Researcher: The target is a bacterial HicA family toxin from a type II toxin-antitoxin system: MPPRLPRDISGEDFVRLLRPYGFRLVRQHGSHIRLTAVIDGVERHVTVPRHSGLRVGTLSSIVQQVAGYLGVERDALIDELIG

The starting binder is an antibody Fv: VH: QVQLVQSGAEVKKPGSSVKVSCKASGYTFSYAAVHWVRQAPGQGLEWIGYILALTGNTEYNQKFKDKATITADESTNTAYMELSSLRSEDTAVYYCARIKGDSGYWGQGTLVTVSS VL: DIQMTQSPSTLSASVGDRVTITCSASSSVNFLHWYQQKPGKAPKLLIYTVDKLQSGVPARFSGSGSGTEFTLTISSLQPDDFATYYCHQGDATPYTFGQGTKVEVK

The two are predicted to dock like this:
């Protein structure tokens, strides 16, 4: 059964979910939050829209990008992040 | 199906150290943070810290950063917590857990007793 | 640190009673969870993310609230429900628990 993405999670809430994976806020610029993590010695970035409920498509795209950095399947990461 | 099985109770003298293990099964160990929580006798729950084995990332409650060291071994699906310089106030039950959503699973707890 | 304060600390109740436990956070939280703990046992997750019922938990348990104020409700107390209950926030480190609410036989 595919995991369901939440429809009304804010960008700031999503940033909190990424914390165990090493992502930290390095910059907040207007409508966007930039997160950085060091994964396998390489600095990786992700940009998250700020202060609004993330659309499912936007959230899905960000999760896919993070999963790619971590070398894990997107659906497995969604299960772990959101349940 | 998800299980977290902890090592057995320990009785320790002040000044010594102890290492508690937490063996995980029924899920992809490396993808989920393992948290450690303590409960002193008759008291509530205190979060100690976590490790995500996938990245080695750890965070600690400031209260415990000089007391606890959390590690993981992906080859055995086991998380560890070492407590150093034990004192009588470190007497507690120590739990490992996955603390999120519908996956809130806890180990059975490990009683660490520190007495002279 | 986000402090979690439960009320009441102890509650005497009878089988069949509606039981309400409140949890107040010192700042706004979204990842608010409720645990049940019986003596000598690990905590058991009841409600996650404010109002979502954990699998295998009876429907008489429900959660509600938002922002800084949250409630666990047991609609009709059963003998198995005499226990200590904790709220827990997963929004910011250090993750913190309420001090607990003991529900005991009247």
């Amino acid at each position: 059964m595919p995991p369901r993405l939440p429809r009304d999670i804010s960008g700031e809430d999503f940033v909190r979910l990424l914390r165990p994976y090493g992502f930290r806020l390095v910059r907040q610029h207007g409508s966007h939050i930039r997160l950085t993590a060091v994964i396998d010695g390489v600095e990786r970035h992700v940009t998250v829209p700020r202060h609004s409920g993330l659309r499912v498509g936007t959230l899905s795209s960000i999760v896919q990008q993070v999963a790619g950095y971590l070398g894990v399947e997107r659906d497995a990461l969604i299960d772990e992040l959101i349940g | 199906q998800v299980q977290l099985v902890q090592s057995g109770a320990e009785v320790k003298k002040p000044g010594s150290s102890v290492k508690v293990s937490c063996k995980a099964s029924g899920y992809t160990f490396s993808y989920a943070a393992v948290h450690w929580v303590r409960q002193a006798p008759g008291q509530g729950l205190e979060w100690i810290g976590y490790i995500l084995a996938l990245t080695g990332n750890t965070e600690y409650n400031q209260k415990f950063k000089d007391k606890a060291t959390i590690t993981a071994d992906e080859s055995t699906n086991t998380a560890y917590m070492e407590l150093s310089s034990l004192r009588s106030e470190d007497t507690a039950v120590y739990y490992c857990a996955r603390i999120k959503g519908d996956s809130g699973y806890w180990g059975q707890g490990t009683l660490v007793t520190v007495s002279s | 640190d986000i402090q979690m304060t439960q009320s009441p600390s102890t509650l005497s109740a009878s089988v069949g009673d509606r039981v309400t436990i409140t949890c107040s956070a010192s700042s706004s939280v979204n990842f608010l969870h409720w645990y049940q703990q019986k003596p000598g046992k690990a905590p058991k997750l009841l409600i996650y993310t404010v109002d979502k019922l954990q699998s295998g938990v009876p429907a008489r348990f429900s959660g509600s609230g938002s922002g800084t104020e949250f409630t666990l409700t047991i609609s009709s107390l059963q003998p198995d429900d005499f226990a200590t209950y904790y709220c827990h926030q997963g929004d910011a480190t250090p993750y913190t628990f309420g001090q607990g609410t003991k529900v005991e036989v009247k």

What does the site look like?

Modeller: It is largely helical. The target's Leu17, Pro20, Tyr21, Leu70 and Val72 offer nonpolar surface, while Arg16, Arg19, Arg24 and Glu80 form salt bridges with the antibody. Binder residues always carry VH or VL here, numbered sequentially along each chain. Every structure and outcome we discuss is computed, and none comes from an assay.

Researcher: With the starting design as the reference, which way, if any, does VH Y50R/L52I with VL D91Y move binding?

Modeller: Sharply downward, in the prediction. In the reference, VH Tyr50 rests on Pro20, VH Leu52 meets Tyr21, and VL Asp91 pairs with Arg16. The mutant has no reliable pose. Losing both a ring and a complementary charge could hurt, but the mutations cannot be judged separately.

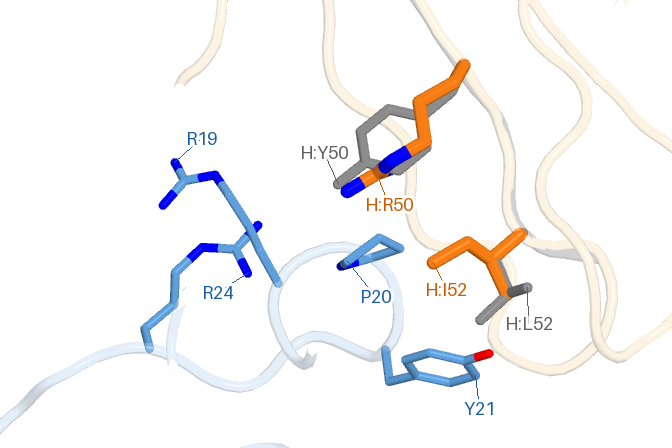
VH Y50R/L52I overlaid on the reference pose, with old side chains gray, new ones orange, and target Arg19, Pro20, Tyr21 and Arg24 blue. Each close-up shows one of several predicted models, with close polar atoms joined by dashes; the text follows the consensus of the predictions, so the two can differ.

Researcher: Does VH Y31R/A33P/L52D make the binder stickier?

Modeller: No, it is predicted to be far less sticky. VH Tyr31 normally lies against Val72 and Ala76, its backbone hydrogen-bonding to Tyr21, while VH Ala33 grazes Pro20. The mutant's placement is uncertain. Charges at VH 31 and 52 may suit this nonpolar surface poorly, and proline could distort CDR-H1.

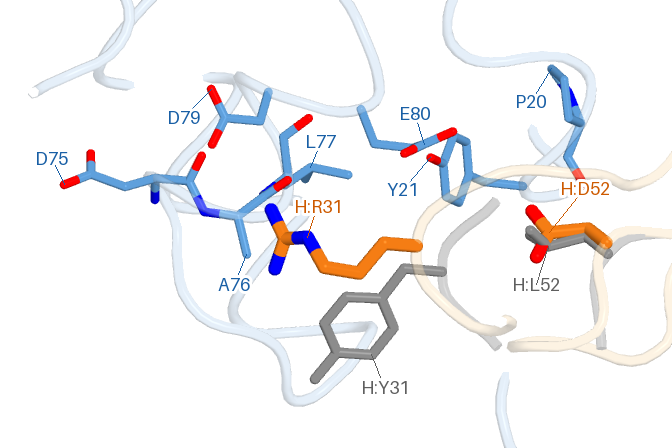
VH Y31R/L52D overlaid on the reference pose near target Pro20, Tyr21, Ala76 and Glu80.

Researcher: How does VH Y31F/K100H with VL F31M affect affinity?

Modeller: Predicted affinity increases, making this the reference. VH Phe31 keeps the tyrosine's contacts and adds Glu80. VH His100 settles against Arg16 and Leu17, whereas lysine only brushed Glu80 and Gly83. VL Met31 meets Asp13 and Arg16 instead of Leu17, and VL Thr93 gains Arg19. Broader packing may explain the benefit, though no single mutation can take credit.

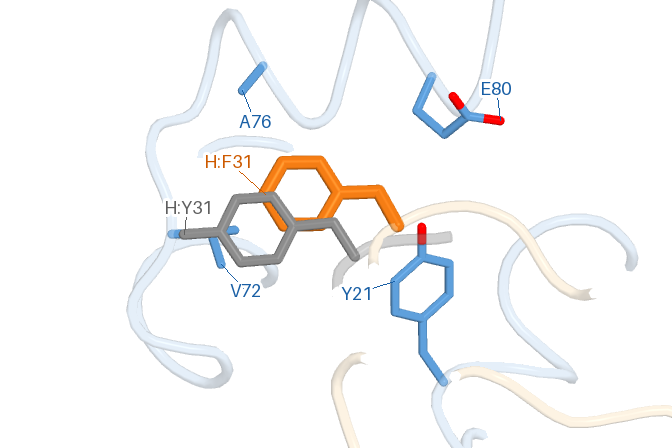
VH Y31F beside target Tyr21, Val72, Ala76 and Glu80.

Researcher: Gain, loss or no change from VH R98K?

Modeller: A large predicted gain, and the mutant becomes the reference. Both arginine and lysine form a salt bridge from CDR-H3 to Glu80. Elsewhere, VL Lys52 picks up Pro6 and VH Leu54 loses Tyr21. Lysine's smaller charged group may fit better, but the contacts do not explain so large an effect.

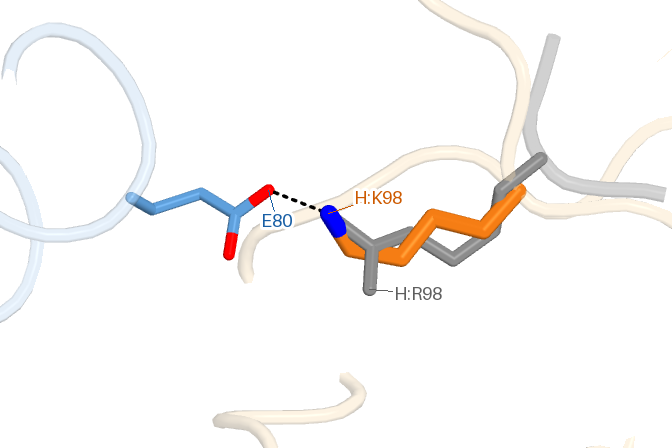
VH R98K beside target Glu80.

Researcher: What's the binding outcome of VH A32R?

Modeller: A predicted reduction. Alanine simply sits against Glu80. Arginine adds a salt bridge to it, a hydrogen bond to its backbone and contact with Leu81, while VH Tyr27 and VH Thr28 also engage Glu80. However, VH Lys98 loses its bridge and VL Lys52 leaves Pro6. The arginine may displace a better partner for the same carboxylate.

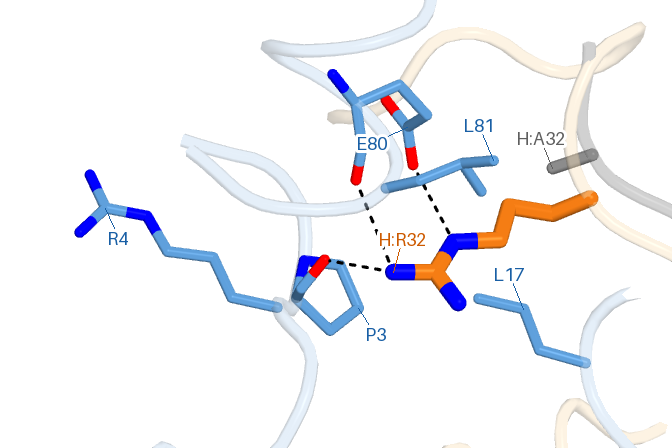
VH A32R with target Leu17, Glu80 and Leu81.

Researcher: If VH Y50F/N57Q were built, would it beat the reference?

Modeller: Probably not; it is expected to fall short. VH Phe50 still covers Pro20, but VH Gln57 loses asparagine's hydrogen bond to the Pro20 backbone and only skims the surface. VL Asp91 also loses a backbone hydrogen bond to Arg16, although VL Asn30 gains Asp13. The longer amide may fit poorly, or the missing hydroxyl may matter.

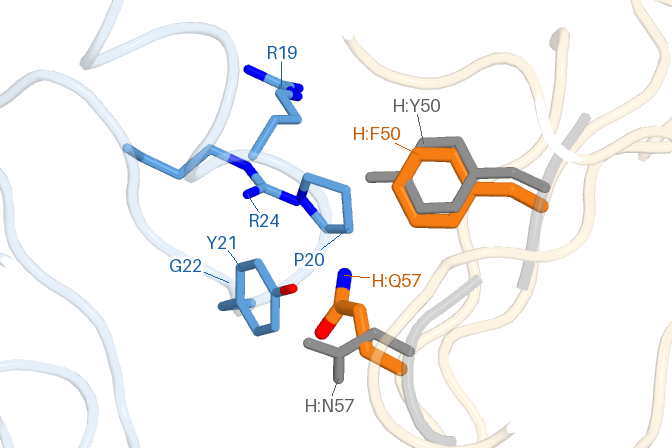
VH Y50F/N57Q near target Pro20, Gly22 and Arg24.

Researcher: In what direction would VH L54G with VL Y95L move binding?

Modeller: Steeply downward, as modelled. In the reference, VH Leu54 nestles against Leu70 and Val72, while VL Tyr95 just reaches Arg19. No dependable pose emerges for the mutant. Glycine plausibly uncovers the hydrophobic patch and loosens CDR-H2, though the VL mutation may contribute.

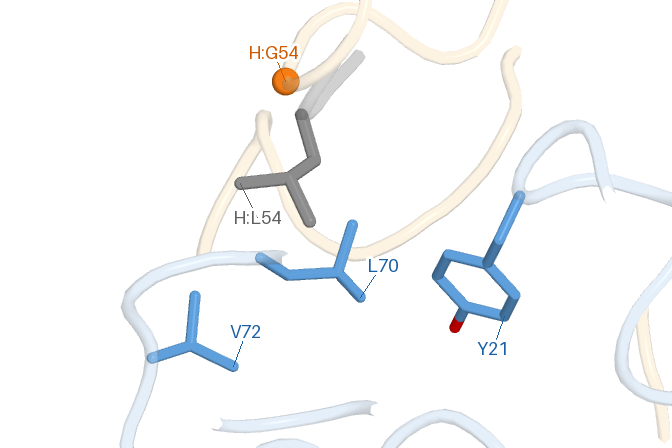
VH L54G with target Tyr21, Leu70 and Val72.

Researcher: Is the binder stickier with VH K98Y/Y105L and VL N30R?

Modeller: No, much less sticky by prediction. VL Arg30 turns a glancing contact into salt bridges with Glu12 and Asp13 and a hydrogen bond to Ser10, though it approaches the positive Arg16. Neither new VH residue holds the target. Gone are the VH Lys98 bridge and VH Tyr105's contacts with Pro2 and the Met1 backbone, losses that may outweigh the new pairings.

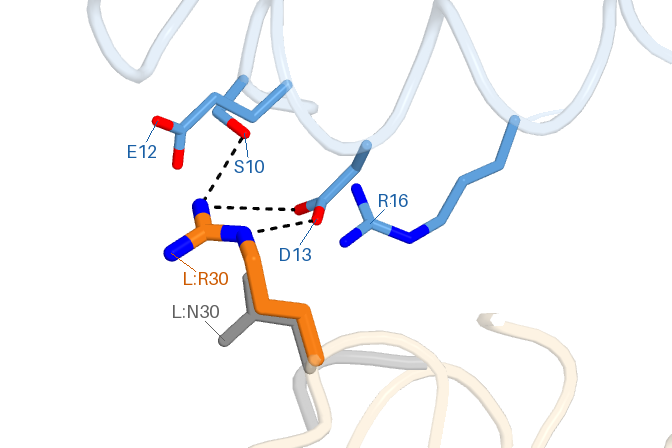
VL N30R among target Ser10, Glu12, Asp13 and Arg16.

Researcher: Evaluate the effect of VH L54S/Y105T with VL Q54F on affinity.

Modeller: Computed affinity decreases greatly. The original residues contact the Leu70 and Val72 patch, Met1 and Pro2, and Pro3, respectively. Their replacements cannot be placed with confidence. Small, polar serine seems a poor substitute for leucine on a greasy patch, but the residues facing the target's N-terminus change too.

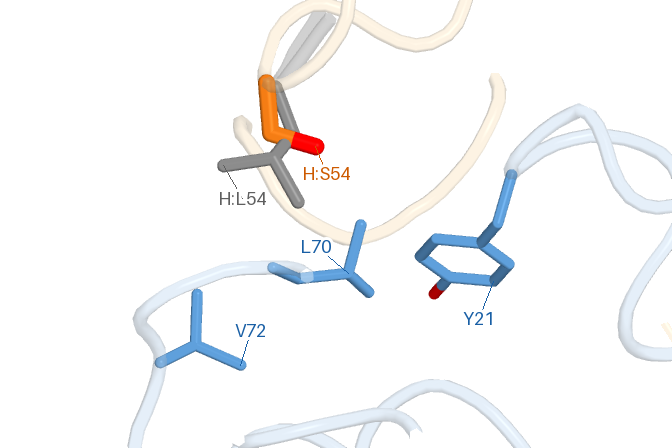
VH L54S with target Tyr21, Leu70 and Val72.

Researcher: Is VH Y50H with VL T49L/D91S a gain, a loss or neither?

Modeller: A large predicted loss. VL Ser91 keeps the backbone hydrogen bond to Arg16 but gives up aspartate's salt bridge and packing. VH His50 hardly reaches Pro20, and VH Asn57 loses its hydrogen bond there. VL Leu49 finds Pro6, where threonine had no steady contact, but that apparently cannot compensate.

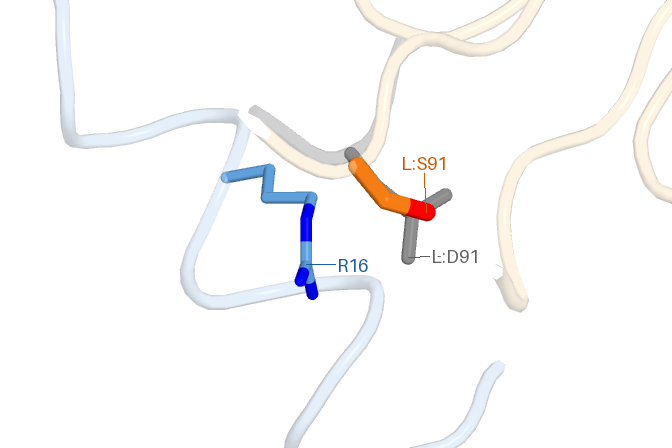
VL D91S beside target Arg16.

Researcher: What happens to binding with VH L52W/L54I?

Modeller: A marked reduction is predicted. VH Leu52 fits against Pro20 and Tyr21, and VH Leu54 against Leu70 and Val72, while the mutant finds no convincing pose. Both replacements are hydrophobic, so shape probably matters: tryptophan is much bulkier, and isoleucine branches closer to the backbone.

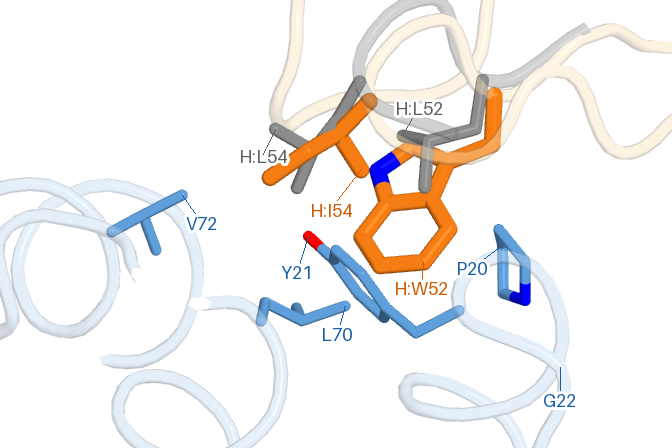
VH L52W/L54I overlaid on the reference pose near target Pro20, Tyr21, Leu70 and Val72.

Researcher: Would a VH K98N/D102H mutant outdo the reference?

Modeller: Probably not; its predicted binding is weaker. VH His102 hydrogen-bonds to the Ile82 backbone, replacing aspartate's contact with Pro3. The short, neutral VH Asn98 makes no lasting contact, and VH Phe31 slips off Leu77. Losing the Glu80 salt bridge is a likely cost, although it is not isolated here.

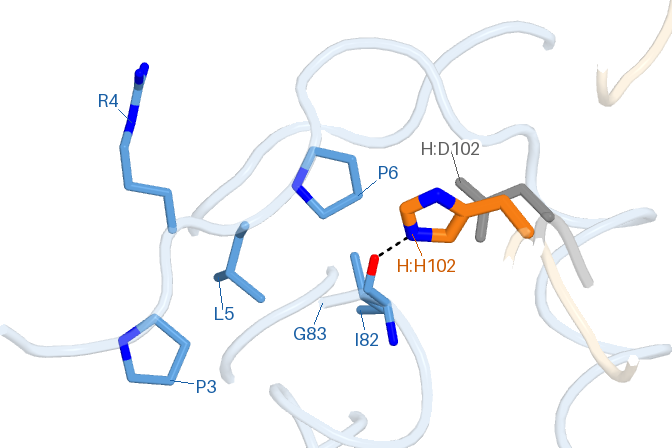
VH D102H near target Pro3, Ile82 and Gly83.

Researcher: Which way does VL Y95T shift binding?

Modeller: Downward, according to the prediction. Tyrosine only brushes Arg19, and threonine has no stable contact. VL Thr93 loses its packing against Arg19 while VH Glu59 gains some, and VH Leu54 and VH His100 add Tyr21 and Leu81, respectively. The ring may support neighbouring loops, but the contacts give no clear explanation.

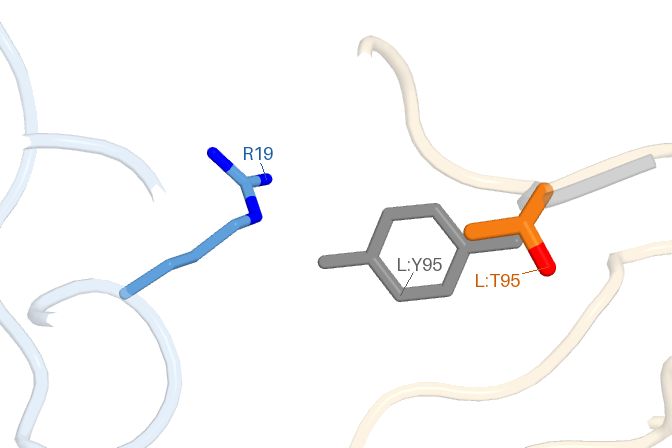
VL Y95T beside target Arg19.

Researcher: Does VH F31D/K98R/G101L give a stickier binder?

Modeller: No, a far less sticky one is predicted, with no trustworthy pose. Aspartate replaces a ring lying on Val72, Ala76, Leu77 and Glu80, and might repel that glutamate. VH K98R undoes a favorable mutation at the Glu80 bridge, and leucine adds bulk where VH Gly101 grazes Leu17.

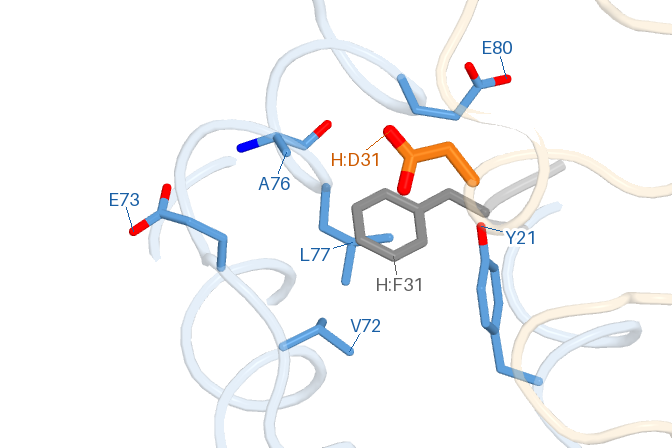
VH F31D overlaid on the reference pose near target Val72, Ala76, Leu77 and Glu80.

Researcher: What does VH T55R/N57S/H100I do to affinity?

Modeller: Modelled affinity drops sharply. In the reference, VH His100 hydrogen-bonds to the Leu17 backbone and VH Asn57 to that of Pro20, while VH Thr55 lightly touches Pro20 and Leu70. The new arrangement is unresolved. Isoleucine's side chain cannot hydrogen-bond, serine may be too short, and arginine may crowd the loop.

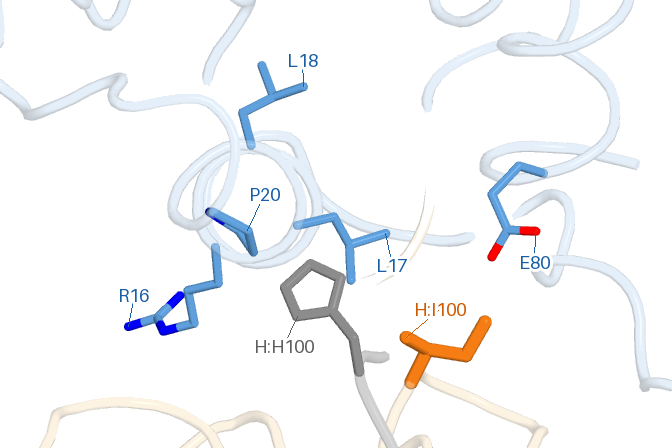
VH H100I overlaid on the reference pose near target Arg16, Leu17 and Pro20.

Researcher: Gain, loss or no change from VH F31Y/D102K?

Modeller: A predicted gain, so this becomes the reference. The restored VH Tyr31 keeps phenylalanine's contacts except Leu77, and VH Lys102 lies against Gly83 instead of Pro3. VH Tyr27 and VH Thr28 engage Glu80, and VH His100 hydrogen-bonds to the Leu81 backbone. Some contacts with Pro6, Arg16 and Pro20 lapse. A closer hold on the target's acidic C-terminal end may outweigh that, but the credit belongs to the pair.

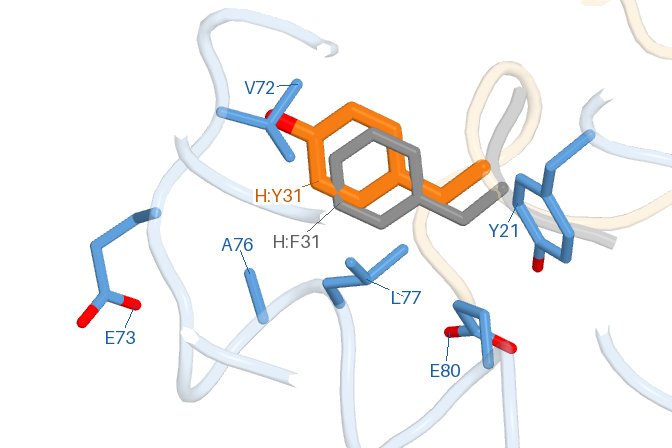
VH F31Y with target Tyr21, Val72, Ala76, Leu77 and Glu80.

Researcher: What's the binding outcome of VH A32L/N57D with VL T93N?

Modeller: A large predicted reduction. The reference has VH Ala32 against Glu80, VH Asn57 bonded to the Pro20 backbone, and VL Thr93 against Arg19. The mutant cannot be positioned reliably. Leucine may crowd Glu80, and charged aspartate cannot donate a hydrogen bond to a backbone carbonyl as asparagine can.

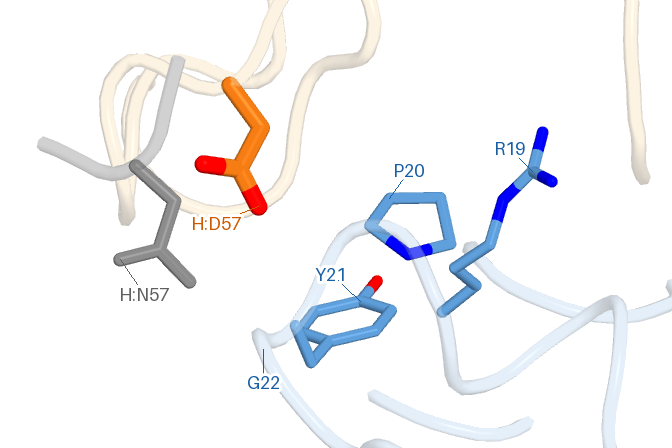
VH N57D near target Arg19, Pro20, Tyr21 and Gly22.

Researcher: Which design comes out best overall?

Modeller: The one carrying VH R98K/K100H/D102K and VL F31M. It has a confidently modelled interface and is predicted to bind far better than the start: VH: QVQLVQSGAEVKKPGSSVKVSCKASGYTFSYAAVHWVRQAPGQGLEWIGYILALTGNTEYNQKFKDKATITADESTNTAYMELSSLRSEDTAVYYCAKIHGKSGYWGQGTLVTVSS VL: DIQMTQSPSTLSASVGDRVTITCSASSSVNMLHWYQQKPGKAPKLLIYTVDKLQSGVPARFSGSGSGTEFTLTISSLQPDDFATYYCHQGDATPYTFGQGTKVEVK

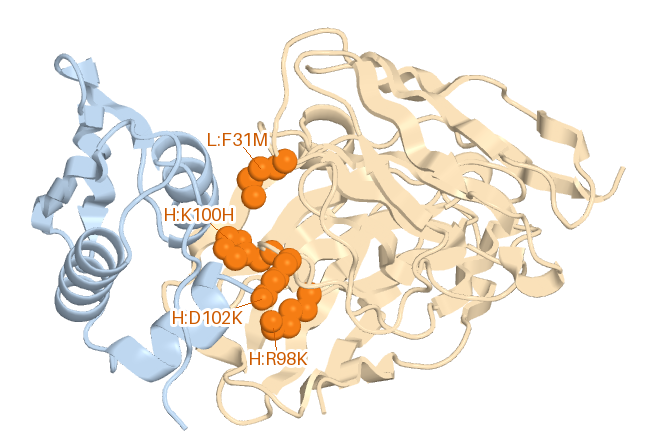
The whole final complex, with the target pale blue, the binder pale orange and side chains that differ from the start as orange spheres.

Researcher: So what does this target want from a binder?

Modeller: The predictions favor lysine at VH 98 to pair with Glu80, the only benefit traced to a single mutation. They also prefer alanine to arginine at VH 32, and tyrosine to threonine at VL 95.

The rest is inferred from contacts and combined mutations. The nonpolar surface appears to suit aromatic rings at VH 31 and 50 and leucines at VH 52 and 54. VH Asn57 and VH His100 supply hydrogen bonds to the target's backbone. Acidic VH Glu59 answers Arg19 and Arg24, as VL Asp91 does Arg16. VL Met31 covers Arg16 and Leu17, and VH Lys102 reaches Gly83.

The predictions argue against removing the VH Lys98 bridge or introducing a rival for it, putting charges on the hydrophobic patch, and reshaping the contact side chains of CDR-H2.